A lysine near the end of a helix marked one edge of our site, offering a binder both a long side chain to lean on and a backbone to hydrogen-bond with. It belonged to a RimK/LysX family protein from Xanthocytophaga.

Here was the target: MEGLRQIIGRFDRIDLPDFGAINIGAKIDTGAYSSAIHCSKIKLYKKKGKRYISFHILDSHIPVIEHRRYITSRFRKKKVRSSSGHVEKRYFIETYIILFGEKILVEFSLSDRENMRFPVLLGRKMLKNRFLVDVALIDVSYHQKMGQSDSEKNNPDFMGLDIDAEE

And here was the starting minibinder, 76 residues long: MTREEAKKKLAEIKALMKKEEGNPEFRKGLELYLKEVSEEDMLQMVLGYPSFSVEEVFQIFYRGIMQAYLVDEVIN

Folding the sequences together gives this model.
């Protein structure tokens, strides 16, 4: 059975339903294999014999005092090769996202970074065999999600088109 | 979805929240959640899922509320 792949732009917004987080900025990063969440205050906890990782997602569109802390026990530490060639250990979490109305299980490395325009990076591991990337577009999934609201227009040419953002 | 439709849907979701308050963990999580999440924030969440059912949107709220509970339970 042949499946048509969904077109996705270079930026979008995703939801992290298991964290109750919506409309988190996401960059479609074809230059990276693994997906990442840029976050801060990564800490480990142990409570009643169970291990947890907590972190803050940094989104430049949210006031600093409202950056929420999230926690999960679904994590592991993995060895990765840094851009400098050094092997290091990083934490990875596994969680669902919602994108184009579908729940997709994605593995994210946690990167301890300062404020970022796009705290989520979606890499080739999750893009492969799922999406075609059109770099001229943005927010294709978000506009489809919001296009059924009272702000909806019957003008599909505005969905995801970003004609002025590059230059 | 109009803002008025979203308000009606949010009222249905709040009724589900009230029913779930019989669970003390949920009740504590909801108290913590509402310190960070305003009425307008909740309305915007409903507006962001116009094709989701009341129950589906409630489950997103439920997960966020239980996150607030778990953070407090584990860290404090």
């Amino acid at each position: 059975m042949e499946g048509l792949r969904q077109i996705i732009g270079r930026f979008d917004r995703i939801d992290l339903p298991d964290f109750g987080a919506i409309n988190i900025g996401a960059k479609i990063d074809t230059g990276a294999y693994s997906s990442a969440i840029h976050c801060s205050k990564i800490k480990l906890y142990k409570k009643k014999g169970k291990r947890y990782i907590s972190f803050h997602i940094l989104d430049s569109h949210i006031p600093v005092i409202e950056h929420r802390r999230y926690i999960t026990s679904r994590f592991r530490k993995k060895k990765v090769r840094s851009s400098s060639g050094h092997v290091e250990k990083r934490y990875f979490i596994e969680t669902y996202i919602i994108l184009f109305g579908e729940k997709i299980l994605v593995e994210f490395s946690l990167s301890d970074r300062e404020n970022m325009r796009f705290p989520v990076l979606l890499g080739r591991k999750m893009l492969k065999n799922r999406f075609l990337v059109d770099v001229a577009l943005i927010d294709v999934s978000y506009h489809q999600k919001m296009g059924q609201s009272d702000s909806e227009k019957n003008n599909p040419d505005f969905m995801g088109l970003d004609i002025d953002a590059e230059e | 979805m109009t803002r008025e439709e979203a308000k009606k849907k949010l009222a249905e979701i709040k009724a589900l929240m009230k029913k779930e308050e019989g669970n003390p963990e949920f009740r504590k999580g909801l108290e913590l959640y509402l310190k960070e999440v305003s009425e307008e924030d909740m309305l915007q969440m409903v507006l962001g899922y116009p094709s989701f059912s009341v129950e589906e949107v409630f489950q997103i709220f439920y997960r966020g509320i239980m996150q607030a509970y778990l953070v407090d339970e584990v860290i404090n």

Every structure here was predicted, and every verdict on binding was computed from those models rather than measured. Each round applied mutations to the baseline, the best binder so far.

Round one paired F52Y+R63G. The binder's loop residue F52 grazed target I98, while R63, on its fourth helix, lay against target P17 and D18 and formed a salt bridge with the latter. Predicted binding was far stronger, and this became the baseline. Binder Y52 settled against target I98 and K145, its neighbor S51 gained a hydrogen bond to the K145 backbone, and G63 only skimmed target P17 through G20. A better seated loop, less bulk at 63, or both may have outweighed the lost salt bridge.

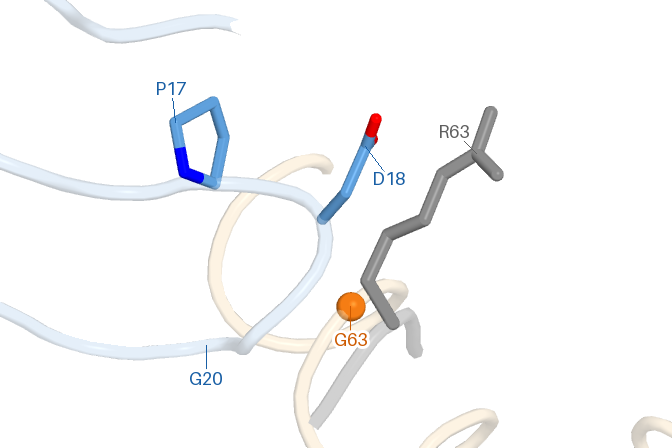
R63G beside target P17, D18 and G20, with the old side chain gray, the new residue orange and the target's residues blue. Only one of the repeated predictions is pictured each time, with dashes for its possible hydrogen bonds; the text follows the consensus of the predictions, so the two can differ.

Round two brought S51H+Q67W. Binder S51 hydrogen-bonded to the backbone of target K145, while Q67, on helix four, rested on target F19 and bonded to the I71 backbone. The variant ranked far lower. Its placement was too uncertain to read contacts, though two bulky rings may have disrupted those bonds.

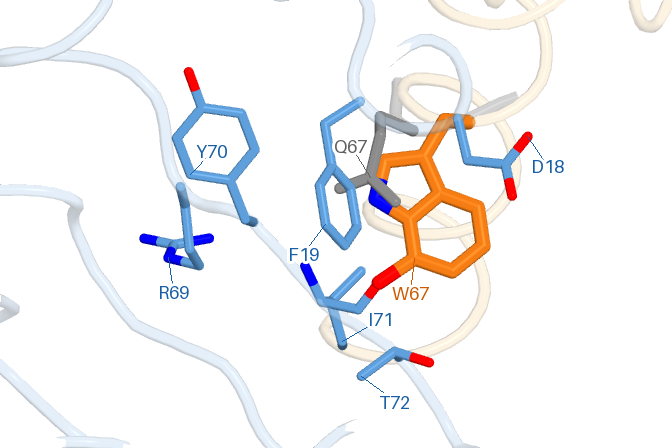
Q67W with target D18, F19 and R69 through T72.

In round three came S51T+I60L. Binder S51 held the target's K145 backbone, and I60, on helix four, touched target P17 and G20. The result was a predicted gain, and both mutations were kept. T51 retained a hydrogen bond and also packed against K145, while L60 kept the P17 contact. Threonine offers serine's hydroxyl plus a methyl group, which plausibly helped, although neither mutation was tested alone.

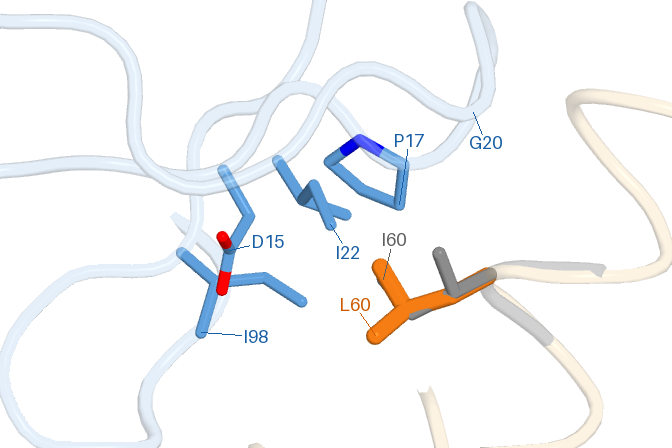
I60L among target D15, P17, G20, I22 and I98.

Round four tried Y49W+G63D. The binder's loop residue Y49 hydrogen-bonded to target D15 and lay against D15, I22 and K145; G63 hardly met the target. This was a far poorer predicted binder. W49 reached target I98 but lacked the hydrogen bond, and binder Y52 lost I98. D63 sat close to target D18, so repulsion between acids may have contributed.

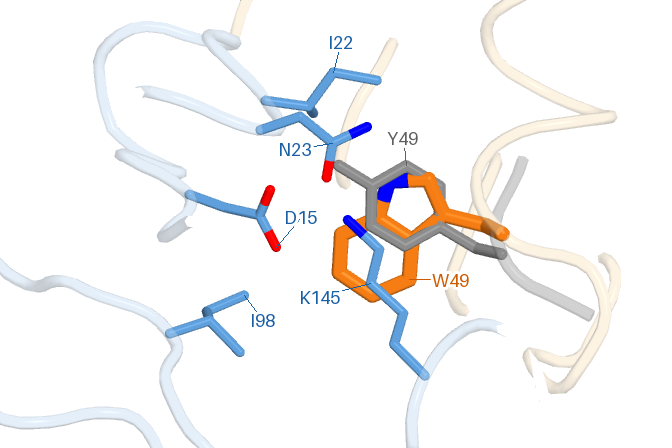
Y49W near target D15, I22, N23, I98 and K145.

For round five, the mutations were T51D+L70V. Binder T51 engaged target K145, and L70, on helix four, leaned on target I71. A large predicted loss followed. V70 still met I71, but D51 traded K145 for target M146 and came near the acidic D150, while binder Y52 again left target I98. The missing hydrogen bond and the like charges seemed the likelier causes.

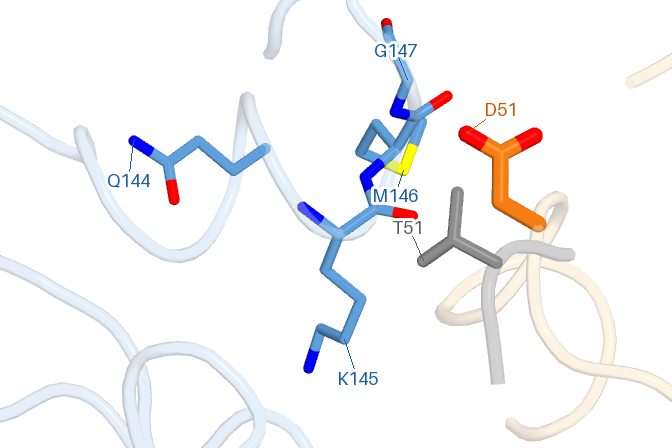
T51D alongside target Q144 through G147.

Round six made one mutation, Y49T, replacing the tyrosine that bonded to target D15 and also touched I22 and K145. It ranked higher and joined the baseline. T49 touched only I22, but binder G48 gained a backbone hydrogen bond to target N23, and binder V71 met target I71. Perhaps the smaller side chain let the surrounding backbone seat more comfortably.

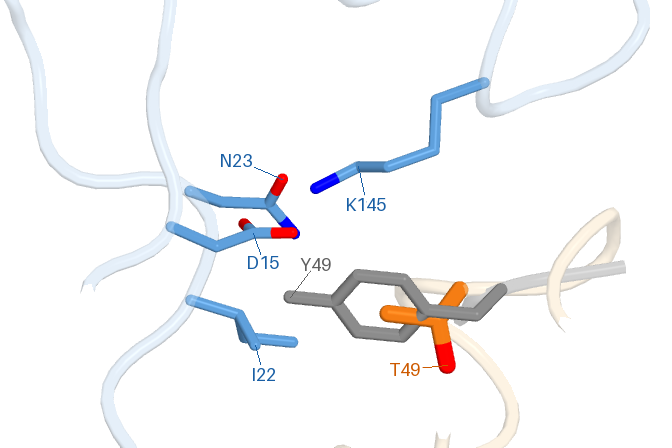
Y49T with target D15, I22, N23 and K145.

Round seven combined E36H+L70A. E36, on the binder's second helix, had no lasting partner, and L70 by now only brushed target I71. Predicted binding was essentially unchanged, so the baseline stayed. The new residues were equally detached, suggesting that neither position bore much load, although the two contacts gained in round six disappeared.

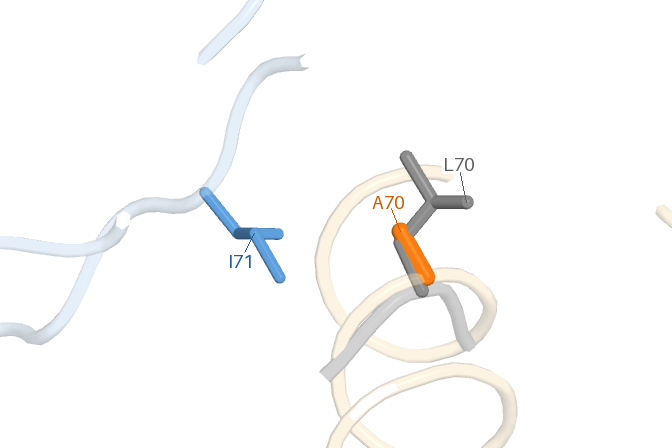
L70A opposite target I71.

Round eight tested L60Q, at a leucine then resting on target P17 and I22. The ranking hardly moved, and leucine remained. Glutamine touched the same pair, presumably through its methylene groups, though binder Y52 slipped off target I98. Apparently this position did not require a purely hydrophobic residue.

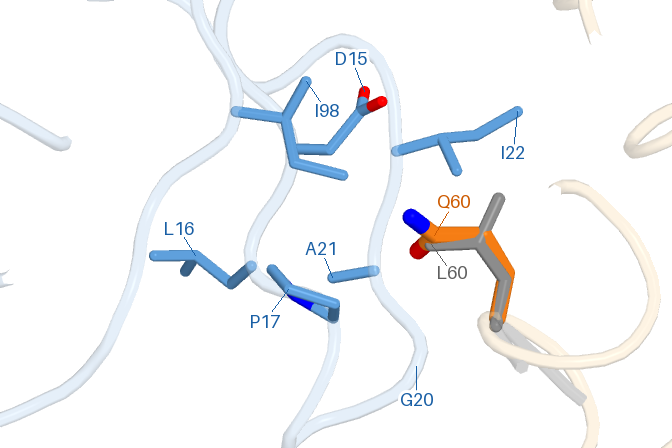
L60Q amid target D15 through P17, G20 through I22, and I98.

Round nine introduced G48A+V74A. G48, on the binder's third helix, bonded to target N23; V74, on helix four, nestled among the target's Y45, K47, Y52 and I71. The pair was computed to be neutral and was not kept. A48 lost the bond, and A74 retained only the two tyrosines. New links may have compensated: a salt bridge from binder E73 to target K48, and a backbone hydrogen bond from binder N76 to target K47.

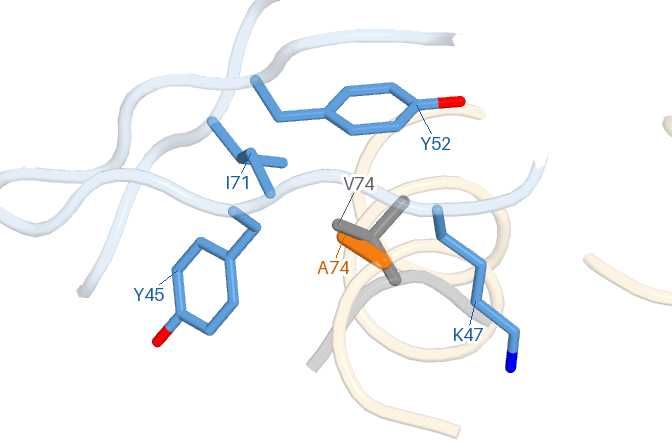
V74A facing target Y45, K47, Y52 and I71.

In round ten, L60K+G63S changed the leucine on target P17 and I22 and the glycine skimming P17 through G20. Predicted binding was far weaker. The binder shifted, with both new residues hydrogen-bonding to the target's G20 backbone and K60 forming a salt bridge with target E66. Binder M45 and T49 left target I22, and the N23 bond broke. The new polar contacts apparently could not repay those losses.

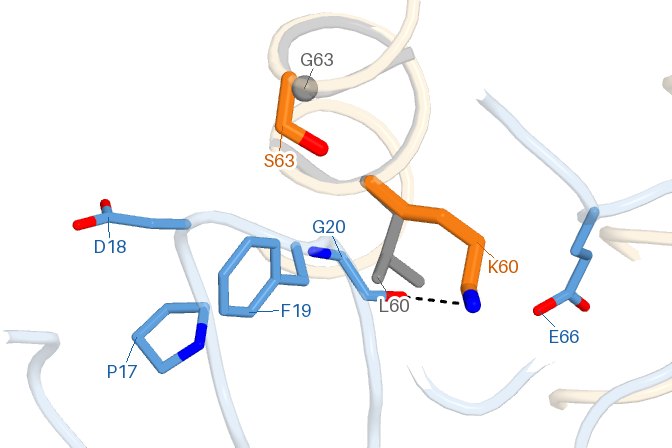
L60K+G63S near target P17 through G20 and E66, with the old binder overlaid on the new pose.

Round eleven was L60I+V74A, at the binder residues covering target P17 and I22 and the patch around target Y45, respectively. It ranked about level, leaving the baseline in place. I60 added target G20, while A74 again gave up target K47 and I71. Keeping contact with the tyrosines may have been enough.

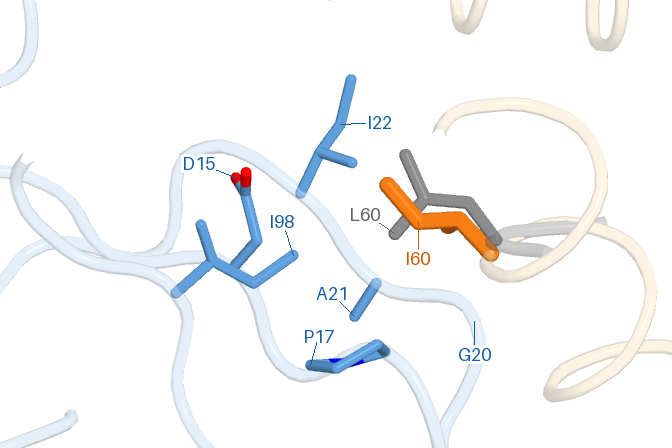
L60I beside target D15, P17, G20 through I22, and I98.

Round twelve made L60W alone, again replacing the leucine on target P17 and I22. This was computed to be unfavorable. Tryptophan spread across target D15, L16, P17, I22 and I98, but binder T49, Y52 and Q67 lost their respective contacts with target I22, I98 and Y70. The large ring probably gained its surface by crowding out other binder residues.

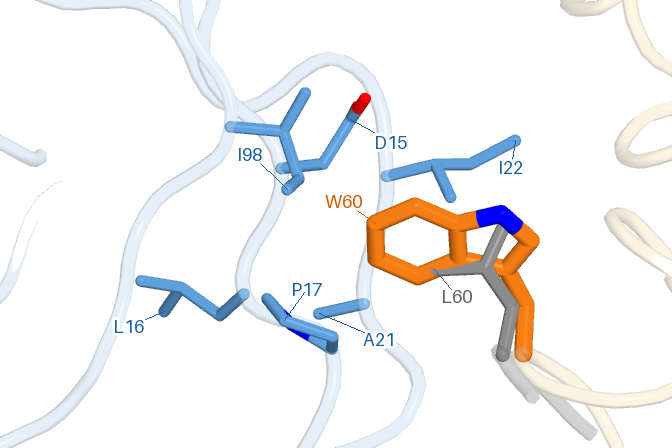
L60W among target D15 through P17, A21, I22 and I98.

Round thirteen took up P50M+V71Y. The binder's loop proline lay on target M146, and its V71, on helix four, met target I71. There was no appreciable predicted gain or loss, and neither mutation was retained. M50 kept M146, and Y71 added target R69 while binder I75 lost it, possibly an even exchange.

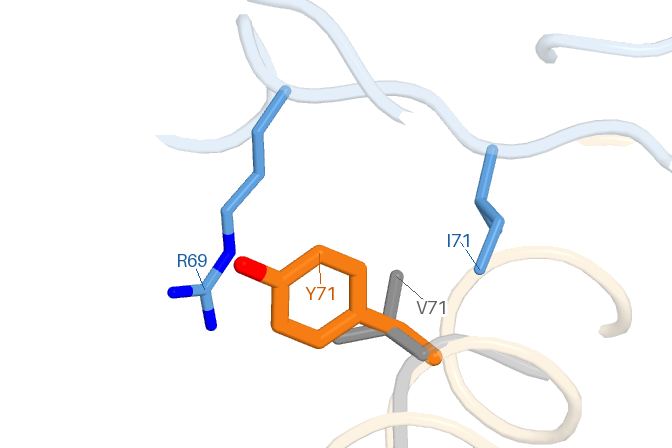
V71Y against target R69 and I71.

Round fourteen joined L60I+I75A. Binder L60 covered target P17 and I22, and I75, near the binder's end, touched target Y45, R69 and I71. Predicted binding held steady, as did the baseline. I60 again added target G20, and A75 kept only Y45, suggesting that the other contacts at this tip were dispensable.

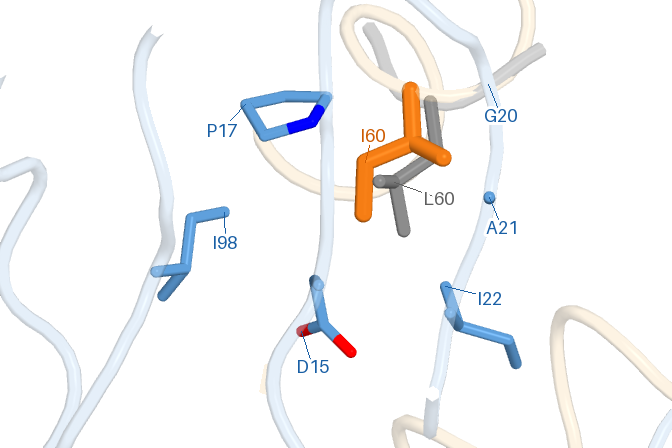
L60I with target D15, P17, G20, A21, I22 and I98.

Round fifteen applied L47M+Q67W. L47, on binder helix three, grazed target M146; Q67 lay on target F19 and Y70 and bonded to the I71 backbone. The variant was a poorer predicted binder. M47 remained marginal, while W67 touched target F19, R68 and R69 and bonded to the R69 backbone instead. Binder G48 also lost target N23. Both variants carrying Q67W ranked lower, which cast suspicion on it without isolating it.

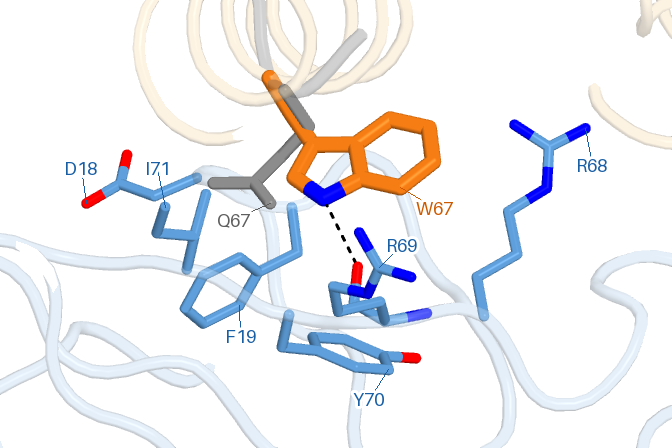
Q67W near target D18, F19 and R68 through I71.

The best design was therefore the baseline from round six, carrying Y49T+S51T+F52Y+I60L+R63G. It ranked far higher than the start, with a confidently modelled interface.

Its sequence was: MTREEAKKKLAEIKALMKKEEGNPEFRKGLELYLKEVSEEDMLQMVLGTPTYSVEEVFQLFYGGIMQAYLVDEVIN

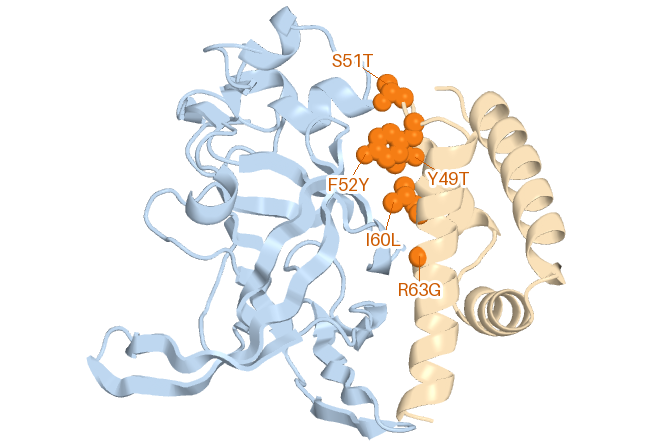
The final complex, with the target pale blue, the binder pale orange and side chains that differ from the start as orange spheres.

So what did this target want? The predictions favored a binder loop seated on target K145, with a small hydroxyl-bearing residue at 51 bonding to that lysine's backbone and a tyrosine at 52 reaching target I98, K145 and D15. At binder 49 they preferred threonine to tyrosine, the only gain traced to a single mutation. That threonine shared target I22 with binder M45.

Along the binder's fourth helix, they favored a medium-sized, uncharged residue at 60, glycine at 63, and glutamine at 67 bonding to the target's I71 backbone, though 63 and 67 were never changed alone. Binder positions 71, 74 and 75 covered the patch around target Y45 and I71 but tolerated substitution.

The models argued against tryptophan at 60 and, from paired mutations only, against tryptophan at 49 or 67, histidine at 51, lysine at 60 with serine at 63, and acids facing target D18 or D150. At this site, modest side chains that left their neighbors in place generally made for better predicted binders than large ones that touched more of the target.